Student: Which surface of the target does this binder cover?

Tutor: A patch of loops on a DUF523 domain-containing protein from Clostridia. The binder, an 87-residue minibinder, meets it mainly with its first and fourth helices. All structures and outcomes here are computed, and none rests on a binding measurement.

Student: The target sequence is: MKRILMVSHCVLNSFCENPPARDDYRADILKVVTEKNLSIFQLPCPELCYQGLDRNSIYPCSDEAAAYERYCESLMEPIIKNIDEYEKNGIEISGIIGIETSPSCSVMEKGAIMMKVLFDHLKKKGIKISMQTDMPIRKGENLFIEELKKI

The starting binder is: GESLEEKNKRKQRNHLVEYLKWRLSEEDAPAPQEAAKEVKAIIKKSGLGSKEEVEKVLEILKKYEEESGNPMIRKIKEFIERERKRV

Here is the predicted structure of the unmutated complex.
Amino acid sequence: MKRILMVSHCVLNSFCENPPARDDYRADILKVVTEKNLSIFQLPCPELCYQGLDRNSIYPCSDEAAAYERYCESLMEPIIKNIDEYEKNGIEISGIIGIETSPSCSVMEKGAIMMKVLFDHLKKKGIKISMQTDMPIRKGENLFIEELKKI
Amino acid sequence: GESLEEKNKRKQRNHLVEYLKWRLSEEDAPAPQEAAKEVKAIIKKSGLGSKEEVEKVLEILKKYEEESGNPMIRKIKEFIERERKRV
């Protein structure tokens, strides 16, 4: 059965990183993807789309958060339609990789703005993703690849 | 102008500051509002521009972690410790 791994944009594209430069997990991630015969669904970078490369991220506690959330709702509209179509056709979205500490793209820390839009929809539709984890900013002692291998 | 190295350090410091504000203002964060107020006051005064200021924030967080036992405060401290080594 073909399964989808959903990834935040920066998981596979370091040019969108903010703050800049994180340790690189791409080879480790792509090895798991290949071995498990997964398909990748790469999400858009909402900060790149809204603010550009040279930016200060918008946090949930800021005055701009409400406007940014409305933007993320619009940005995610075609993504959500694709997710619904996959679910309707029995295609499983088995995992999601977010970004550690990201105010837009963390899936393990409550309140990341784009992910709130995504997870509110998943909850509404009763769609469950069995594995979720955040890519760490720094290598070191962490369980990220071990968790990913459980997919 | 600003060098690439200076720009990266400024962005890293901004991330530390905004992440602290975010996590200390979370609706279900157990840290007392006074801890968040103390940390925000340090940030407002100095912007976490020095090693001394970062140490003051870590001492405040350590105090409230010990008082509350909240593992979220520990995670915030660990993030700060890791990221300040990259500046």
């Amino acid at each position: 059965m073909k399964r989808i791994l959903m990834v935040s944009h920066c998981v596979l594209n370091s040019f969108c990183e903010n703050p800049p430069a994180r340790d690189d997990y791409r080879a480790d991630i792509l090895k798991v993807v290949t071995e498990k015969n997964l398909s990748i669904f790469q999400l858009p970078c909402p900060e790149l789309c809204y603010q550009g490369l040279d930016r200060n991220s918008i946090y949930p506690c800021s005055d701009e958060a409400a406007a940014y959330e409305r933007y993320c709702e619009s940005l995610m509209e075609p993504i959500i339609k694709n997710i619904d179509e996959y679910e309707k056709n029995g295609i499983e979205i088995s995992g999601i990789i977010g970004i550690e500490t990201s105010p837009s793209c963390s899936v393990m820390e409550k309140g990341a703005i784009m992910m709130k839009v995504l997870f509110d929809h998943l909850k509404k539709k009763g769609i469950k993703i069995s594995m979720q984890t955040d890519m760490p900013i720094r290598k070191g002692e962490n369980l990220f690849i071990e968790e990913l291998k459980k997919i | 102008g600003e060098s690439l190295e200076e720009k990266n350090k400024r962005k890293q410091r901004n991330h530390l500051v905004e992440y602290l504000k975010w996590r200390l203002s979370e609706e279900d964060a157990p840290a007392p509002q006074e801890a968040a107020k103390e940390v925000k006051a340090i940030i407002k005064k100095s912007g976490l521009g020095s090693k001394e200021e970062v140490e003051k924030v870590l001492e405040i967080l350590k105090k409230y972690e010990e008082e509350s036992g909240n593992p979220m405060i520990r995670k915030i401290k660990e993030f700060i410790e890791r990221e300040r080594k990259r500046v």

Each variant is compared with the reference, the best design so far. What does E18M do? The binder's Glu18, in helix 1, lies against the target's Tyr59.

Tutor: Predicted affinity is higher, and this variant becomes the reference. Met18 keeps that contact, and an uncharged, greasy side chain probably suits the aromatic ring better than a carboxylate does.

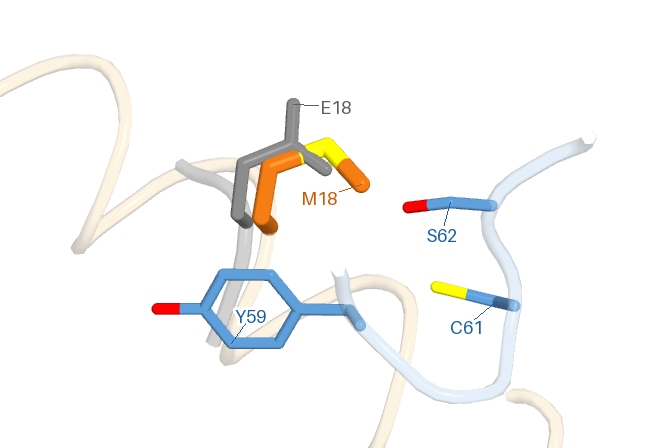
E18M beside the target's Tyr59, Cys61 and Ser62, with the old side chain gray, the new one orange and target residues blue. Dashes in these pictures mark polar contacts in a single prediction; the discussion ignores those that don't recur across predictions.

Student: And K21Y, where the binder's lysine only grazes the target's Cys61?

Tutor: Computed binding goes down sharply, and no reliable bound arrangement emerges. A rigid ring may not fit there, though so faint a contact explains little.

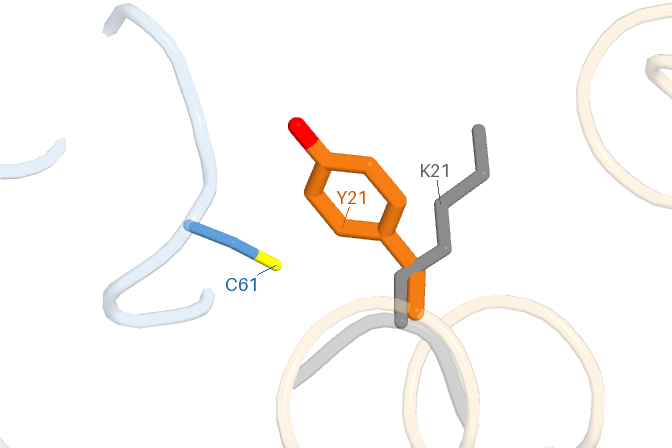
K21Y, laid onto the earlier design's pose, near the target's Cys61.

Student: The binder's Trp22 nestles against the target's Tyr59, Pro60, Ser102, Pro103 and Ala112. What about W22F?

Tutor: It is predicted to bind far worse, with no trustworthy placement on the target. Phenylalanine is aromatic too, but is probably too small to span those loops.

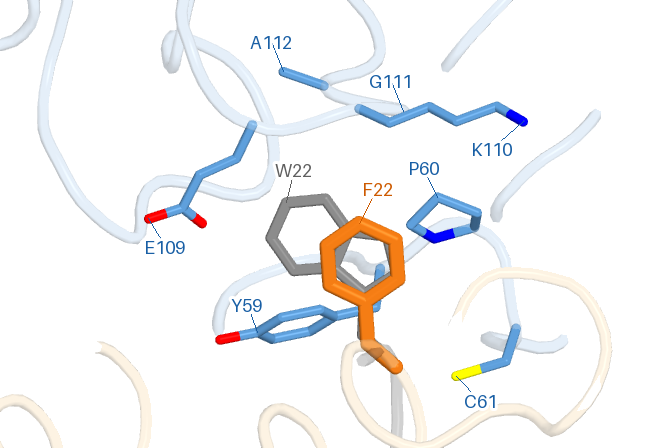
W22F with the target's Tyr59, Pro60 and Ala112.

Student: How does W22Q fare among the same neighbors?

Tutor: Predicted affinity decreases. Gln22 lies against the target's Tyr59, Pro60 and Cys61 and hydrogen-bonds to the Cys61 backbone, but misses Ser102, Pro103 and Ala112. The binder's Tyr19 also loses its packing against the target's Glu109. The new bond apparently cannot replace tryptophan's broad surface.

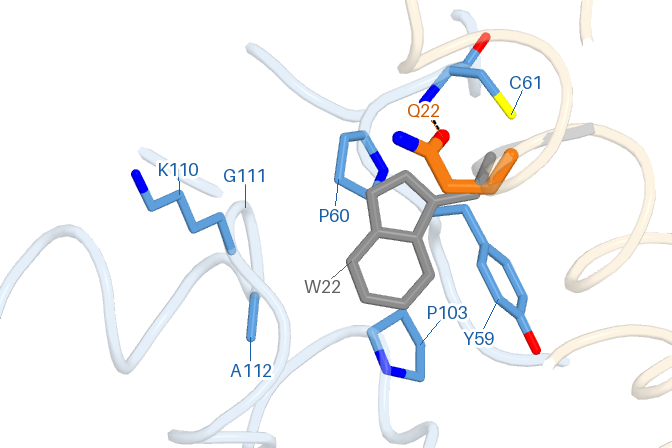
W22Q with the target's Tyr59, Pro60 and Cys61.

Student: In helix 4, the binder's Arg86 rests against the target's Arg138, a like charge. What does R86D give?

Tutor: The edit is computed to be unfavorable, even though Asp86 forms a salt bridge with Arg138 and the binder gains contacts elsewhere. Arginines can stack despite their charge, so the lost packing may matter more than the new ion pair.

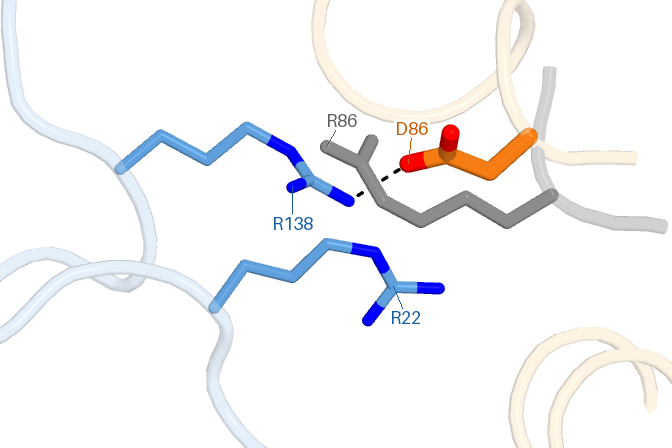
R86D with the target's Arg22 and Arg138.

Student: What about K21R with R23E? The binder's Lys21 brushes the target's Cys61, and its Arg23 forms a salt bridge with the target's Glu109.

Tutor: Predicted affinity is lower. Arg21 still just brushes Cys61, while Glu23 puts a negative charge near Glu109, which now pairs with the binder's Lys75. Repulsion is a plausible cause, but the two edits are not separated.

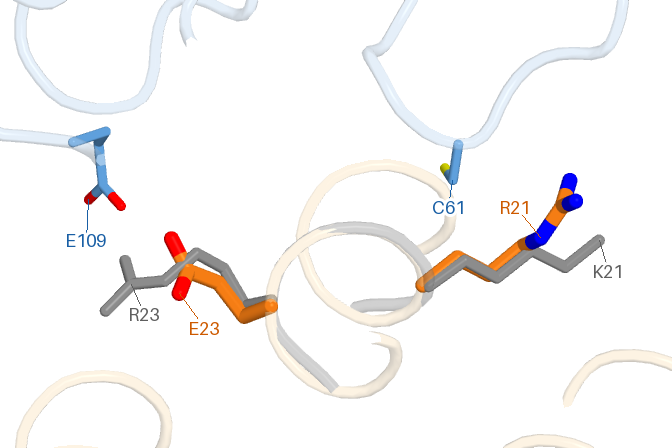
K21R and R23E with the target's Cys61 and Glu109.

Student: The binder's Phe79 sits against the target's Thr101 and Ile137. Does F79Y matter?

Tutor: Computed binding is essentially unchanged, and the reference stays. Tyr79 keeps both contacts, so the ring seems to do the work, with the hydroxyl merely tolerated.

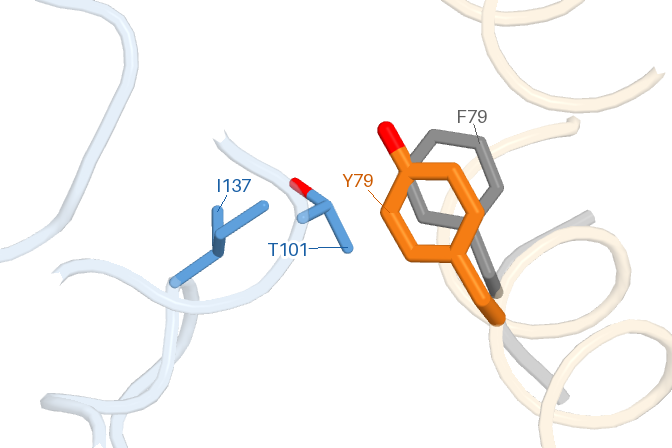
F79Y with the target's Thr101 and Ile137.

Student: What if W22K puts lysine where the binder's tryptophan meets the target's Tyr59, two prolines, Ser102 and Ala112?

Tutor: Predicted affinity decreases steeply, and the binder's placement becomes uncertain. A thin, charged chain is probably a poor filler for this largely nonpolar pocket.

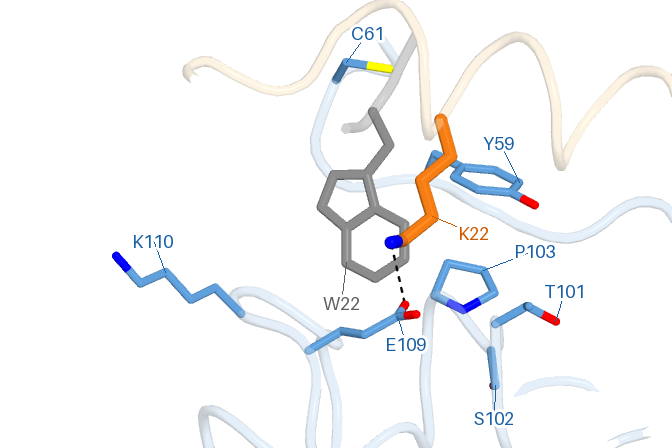
W22K with the target's Tyr59, Ser102 and Pro103.

Student: How about N14T with Y19R? The binder's Asn14 skims the target's Asn56. Its Tyr19 contacts the target's Thr101 and Glu109, hydrogen-bonding to the latter.

Tutor: This variant is predicted to bind worse. Thr14 still skims Asn56. Arg19 keeps Thr101 and forms a salt bridge with Glu109, but no longer lies against it. The ring may serve better than a charge, though either edit could be responsible.

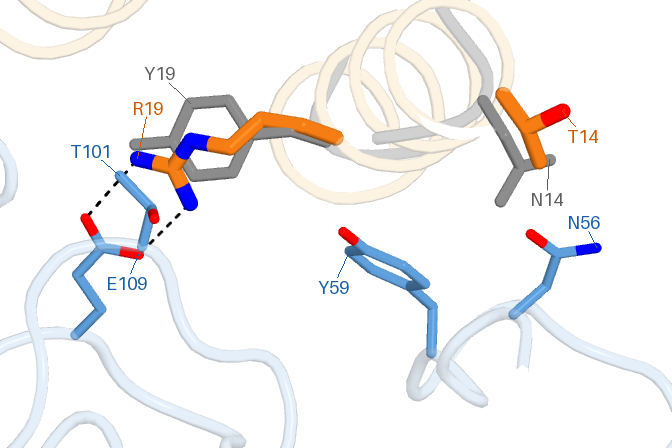
N14T and Y19R with the target's Asn56, Thr101 and Glu109.

Student: The binder's Lys11 hydrogen-bonds to the backbone of the target's Asn18 and Arg55. What happens with K11H?

Tutor: Computed binding goes down. His11 bonds to the target's Asp54 instead, and the binder's Phe79 loses the target's Ile137. Histidine probably lacks the reach to link both loops.

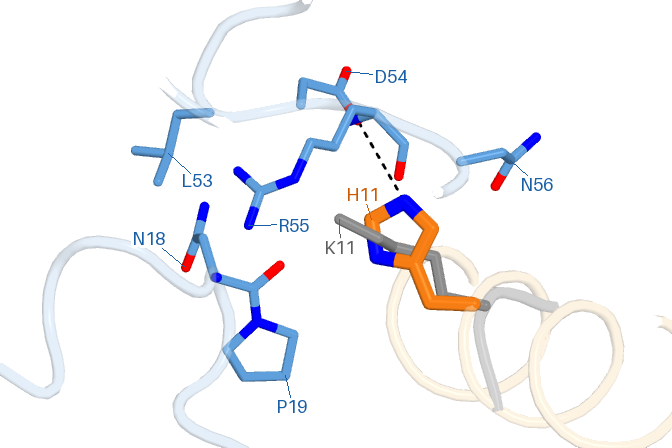
K11H with the target's Asn18, Asp54 and Arg55.

Student: And R10L with W22Y? The binder's Arg10 lightly touches the target's Asn56, and Trp22 occupies its pocket by the target's prolines.

Tutor: Predicted affinity is much lower. Leu10 makes no lasting contact. Tyr22 keeps the target's Tyr59 and Pro60 and bonds to its Lys110 backbone, but loses Ser102, Pro103 and Ala112. The binder shifts, gaining contacts with the target's Asn56 and Cys61 while breaking polar links to Asp54, Arg55 and Glu109. Losing tryptophan is the likely cause, given the other replacements, but R10L may contribute.

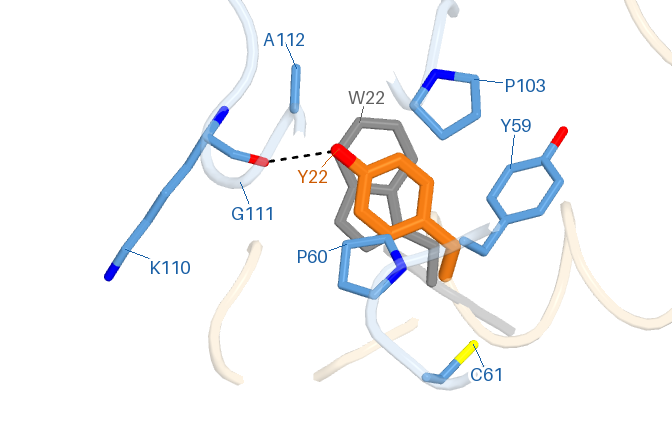
W22Y with the target's Tyr59, Pro60 and Lys110.

Student: The binder's Met18 leans on the target's Tyr59. What does M18K do?

Tutor: It is computed to be strongly unfavorable. Lys18 still contacts Tyr59, but neighboring interactions rearrange: the binder's Tyr19 leaves the target's Glu109 for Tyr59, and its Lys11 loses the target's Arg55 backbone. With both glutamate and lysine trailing methionine, this position seems to prefer an uncharged side chain.

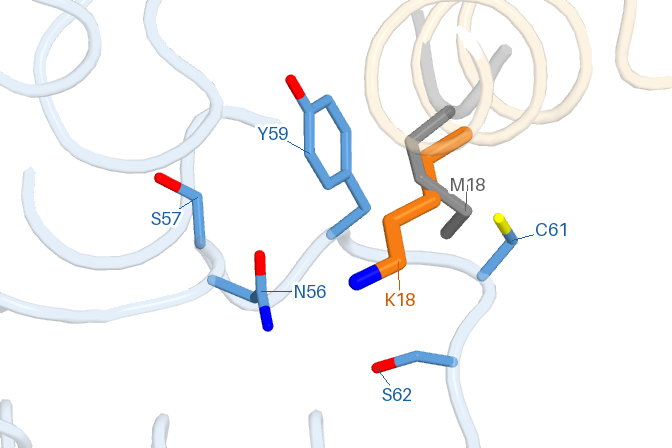
M18K with the target's Tyr59, Cys61 and Ser62.

Student: What about E26K, in a binder loop where the glutamate just reaches the target's Lys110?

Tutor: Predicted affinity decreases. Lys26 makes the same marginal contact, so packing does not explain it. Bringing two positive charges together might.

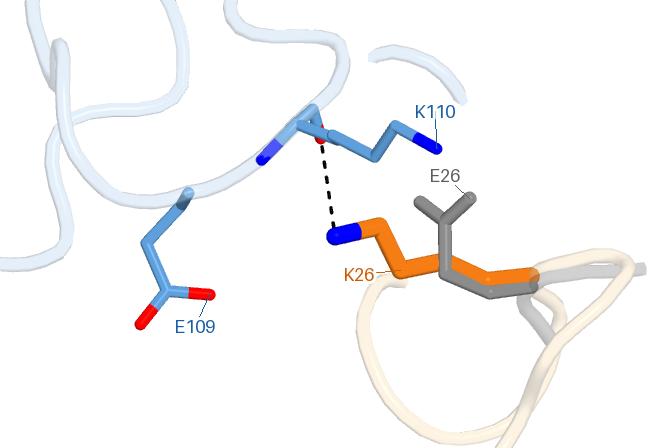
E26K with the target's Glu109 and Lys110.

Student: The binder's Glu83 forms a salt bridge with the target's Arg138. How does E83R turn out?

Tutor: The variant is predicted to bind worse. The bridge disappears, Arg83 sits near the target's Arg22, and the binder's Arg86 leaves Arg138. Despite some new packing elsewhere, this positive patch probably needs an acidic partner.

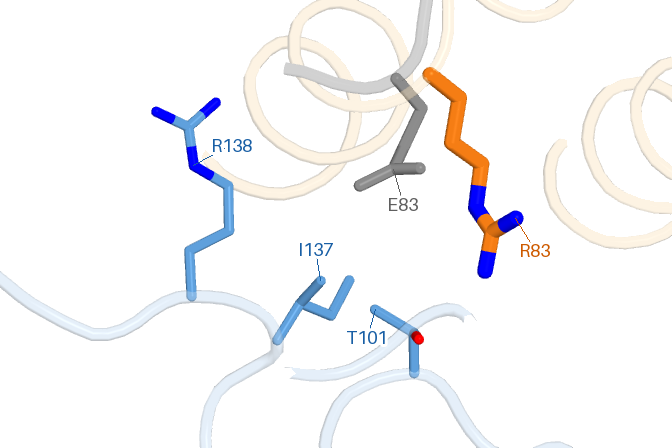
E83R with the target's Thr101, Ile137 and Arg138.

Student: What about N14R with M72Q? The binder's Asn14 hardly reaches the target's Asn56, and Met72, in helix 4, has no stable target contact.

Tutor: Computed binding goes up, and both edits join the reference. Arg14 lies along Asn56 and hydrogen-bonds to the target's Ser57 backbone, while Gln72 still makes no stable contact. The binder's Trp22 also gains a bond to the target's Lys110 backbone. Arginine's reach is a plausible explanation, but neither edit is tested alone.

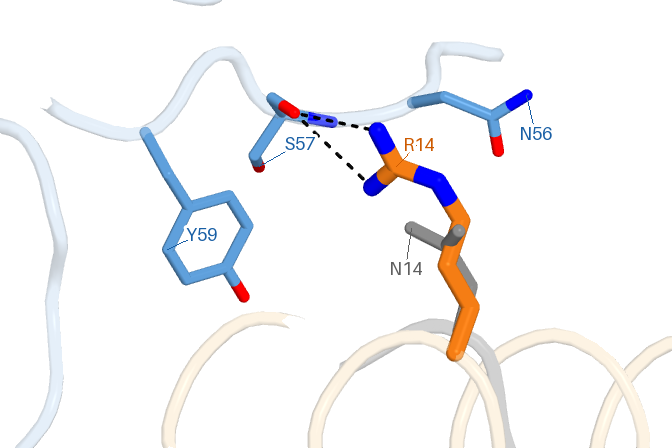
N14R with the target's Asn56, Ser57 and Tyr59.

Student: And S46P? That binder serine sits in a loop, without lasting contact with the target.

Tutor: Predicted affinity increases, making this the reference. Pro46 makes no lasting contact either. Elsewhere, the binder's Lys11, Lys21 and Arg23 gain contacts with the target's Asn18, Cys61 and Lys110 backbone, respectively. Salt bridges to the target's Glu100 and Glu109 go, as does Trp22's backbone bond. Proline may stiffen the loop, but the contacts do not settle the reason.

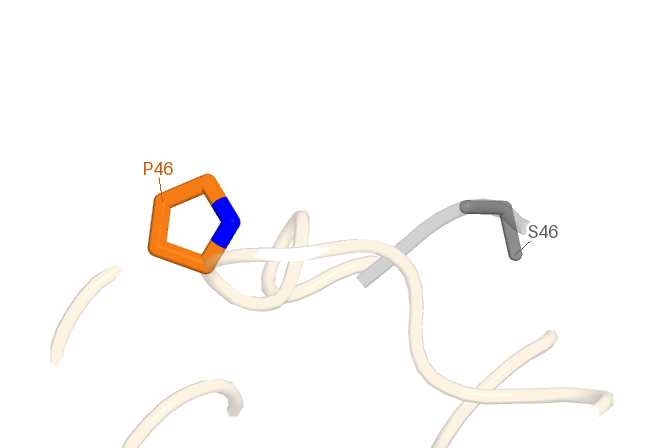
S46P, with the old binder laid onto the new pose and no target residue close enough to draw.

Student: Next door, the binder's Lys45 lies against the target's Asp63 in a salt bridge. What does K45N do?

Tutor: The variant is predicted to bind much worse. Asn45 has no stable target contact, and helix 1 gains contacts with the target's Pro20 while losing others to Asn18, Pro19 and Lys110. Short, neutral asparagine probably gives up an anchor that helps position the binder.

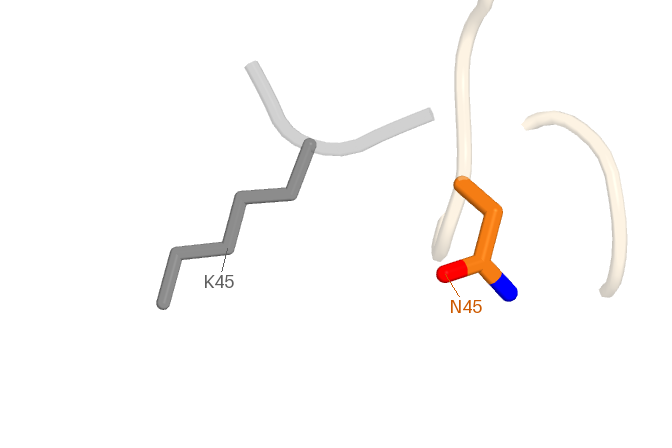
K45N, with the old binder laid onto the new pose and no target residue close enough to draw.

Student: Which design is best overall?

Tutor: The one carrying N14R, E18M, S46P and M72Q. Its predicted affinity is far higher than the starting design's, and its interface is modelled with confidence.

Its sequence is: GESLEEKNKRKQRRHLVMYLKWRLSEEDAPAPQEAAKEVKAIIKKPGLGSKEEVEKVLEILKKYEEESGNPQIRKIKEFIERERKRV

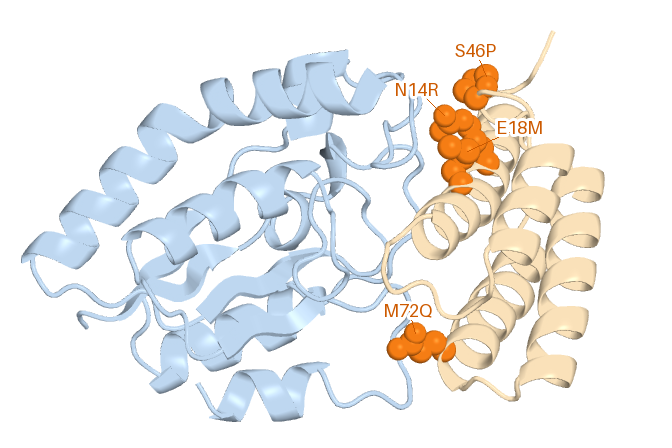
The whole final complex, with the target pale blue, the binder pale orange and side chains that differ from the start as orange spheres.

Student: So what does this target want from a binder?

Tutor: The predictions favor a helix 1 with tryptophan at 22, spanning the pocket around the target's Pro60 and Pro103, and uncharged methionine at 18 against the target's Tyr59. They favor long lysines at 11 and 45, reaching the target's Arg55 backbone and Asp63. In helix 4, they favor glutamate at 83 and arginine at 86 beside the target's Arg138, and accept phenylalanine or tyrosine at 79. Proline at 46 is favored too, apparently indirectly. Support for the binder's Arg14, Tyr19, Arg23 and Gln72 is less certain, since it comes from paired edits.

They disfavor smaller replacements for the binder's Trp22, charge at 18, tyrosine at 21, and positive side chains at 26 or 83. A new salt bridge or hydrogen bond is not enough reason to give up existing packing.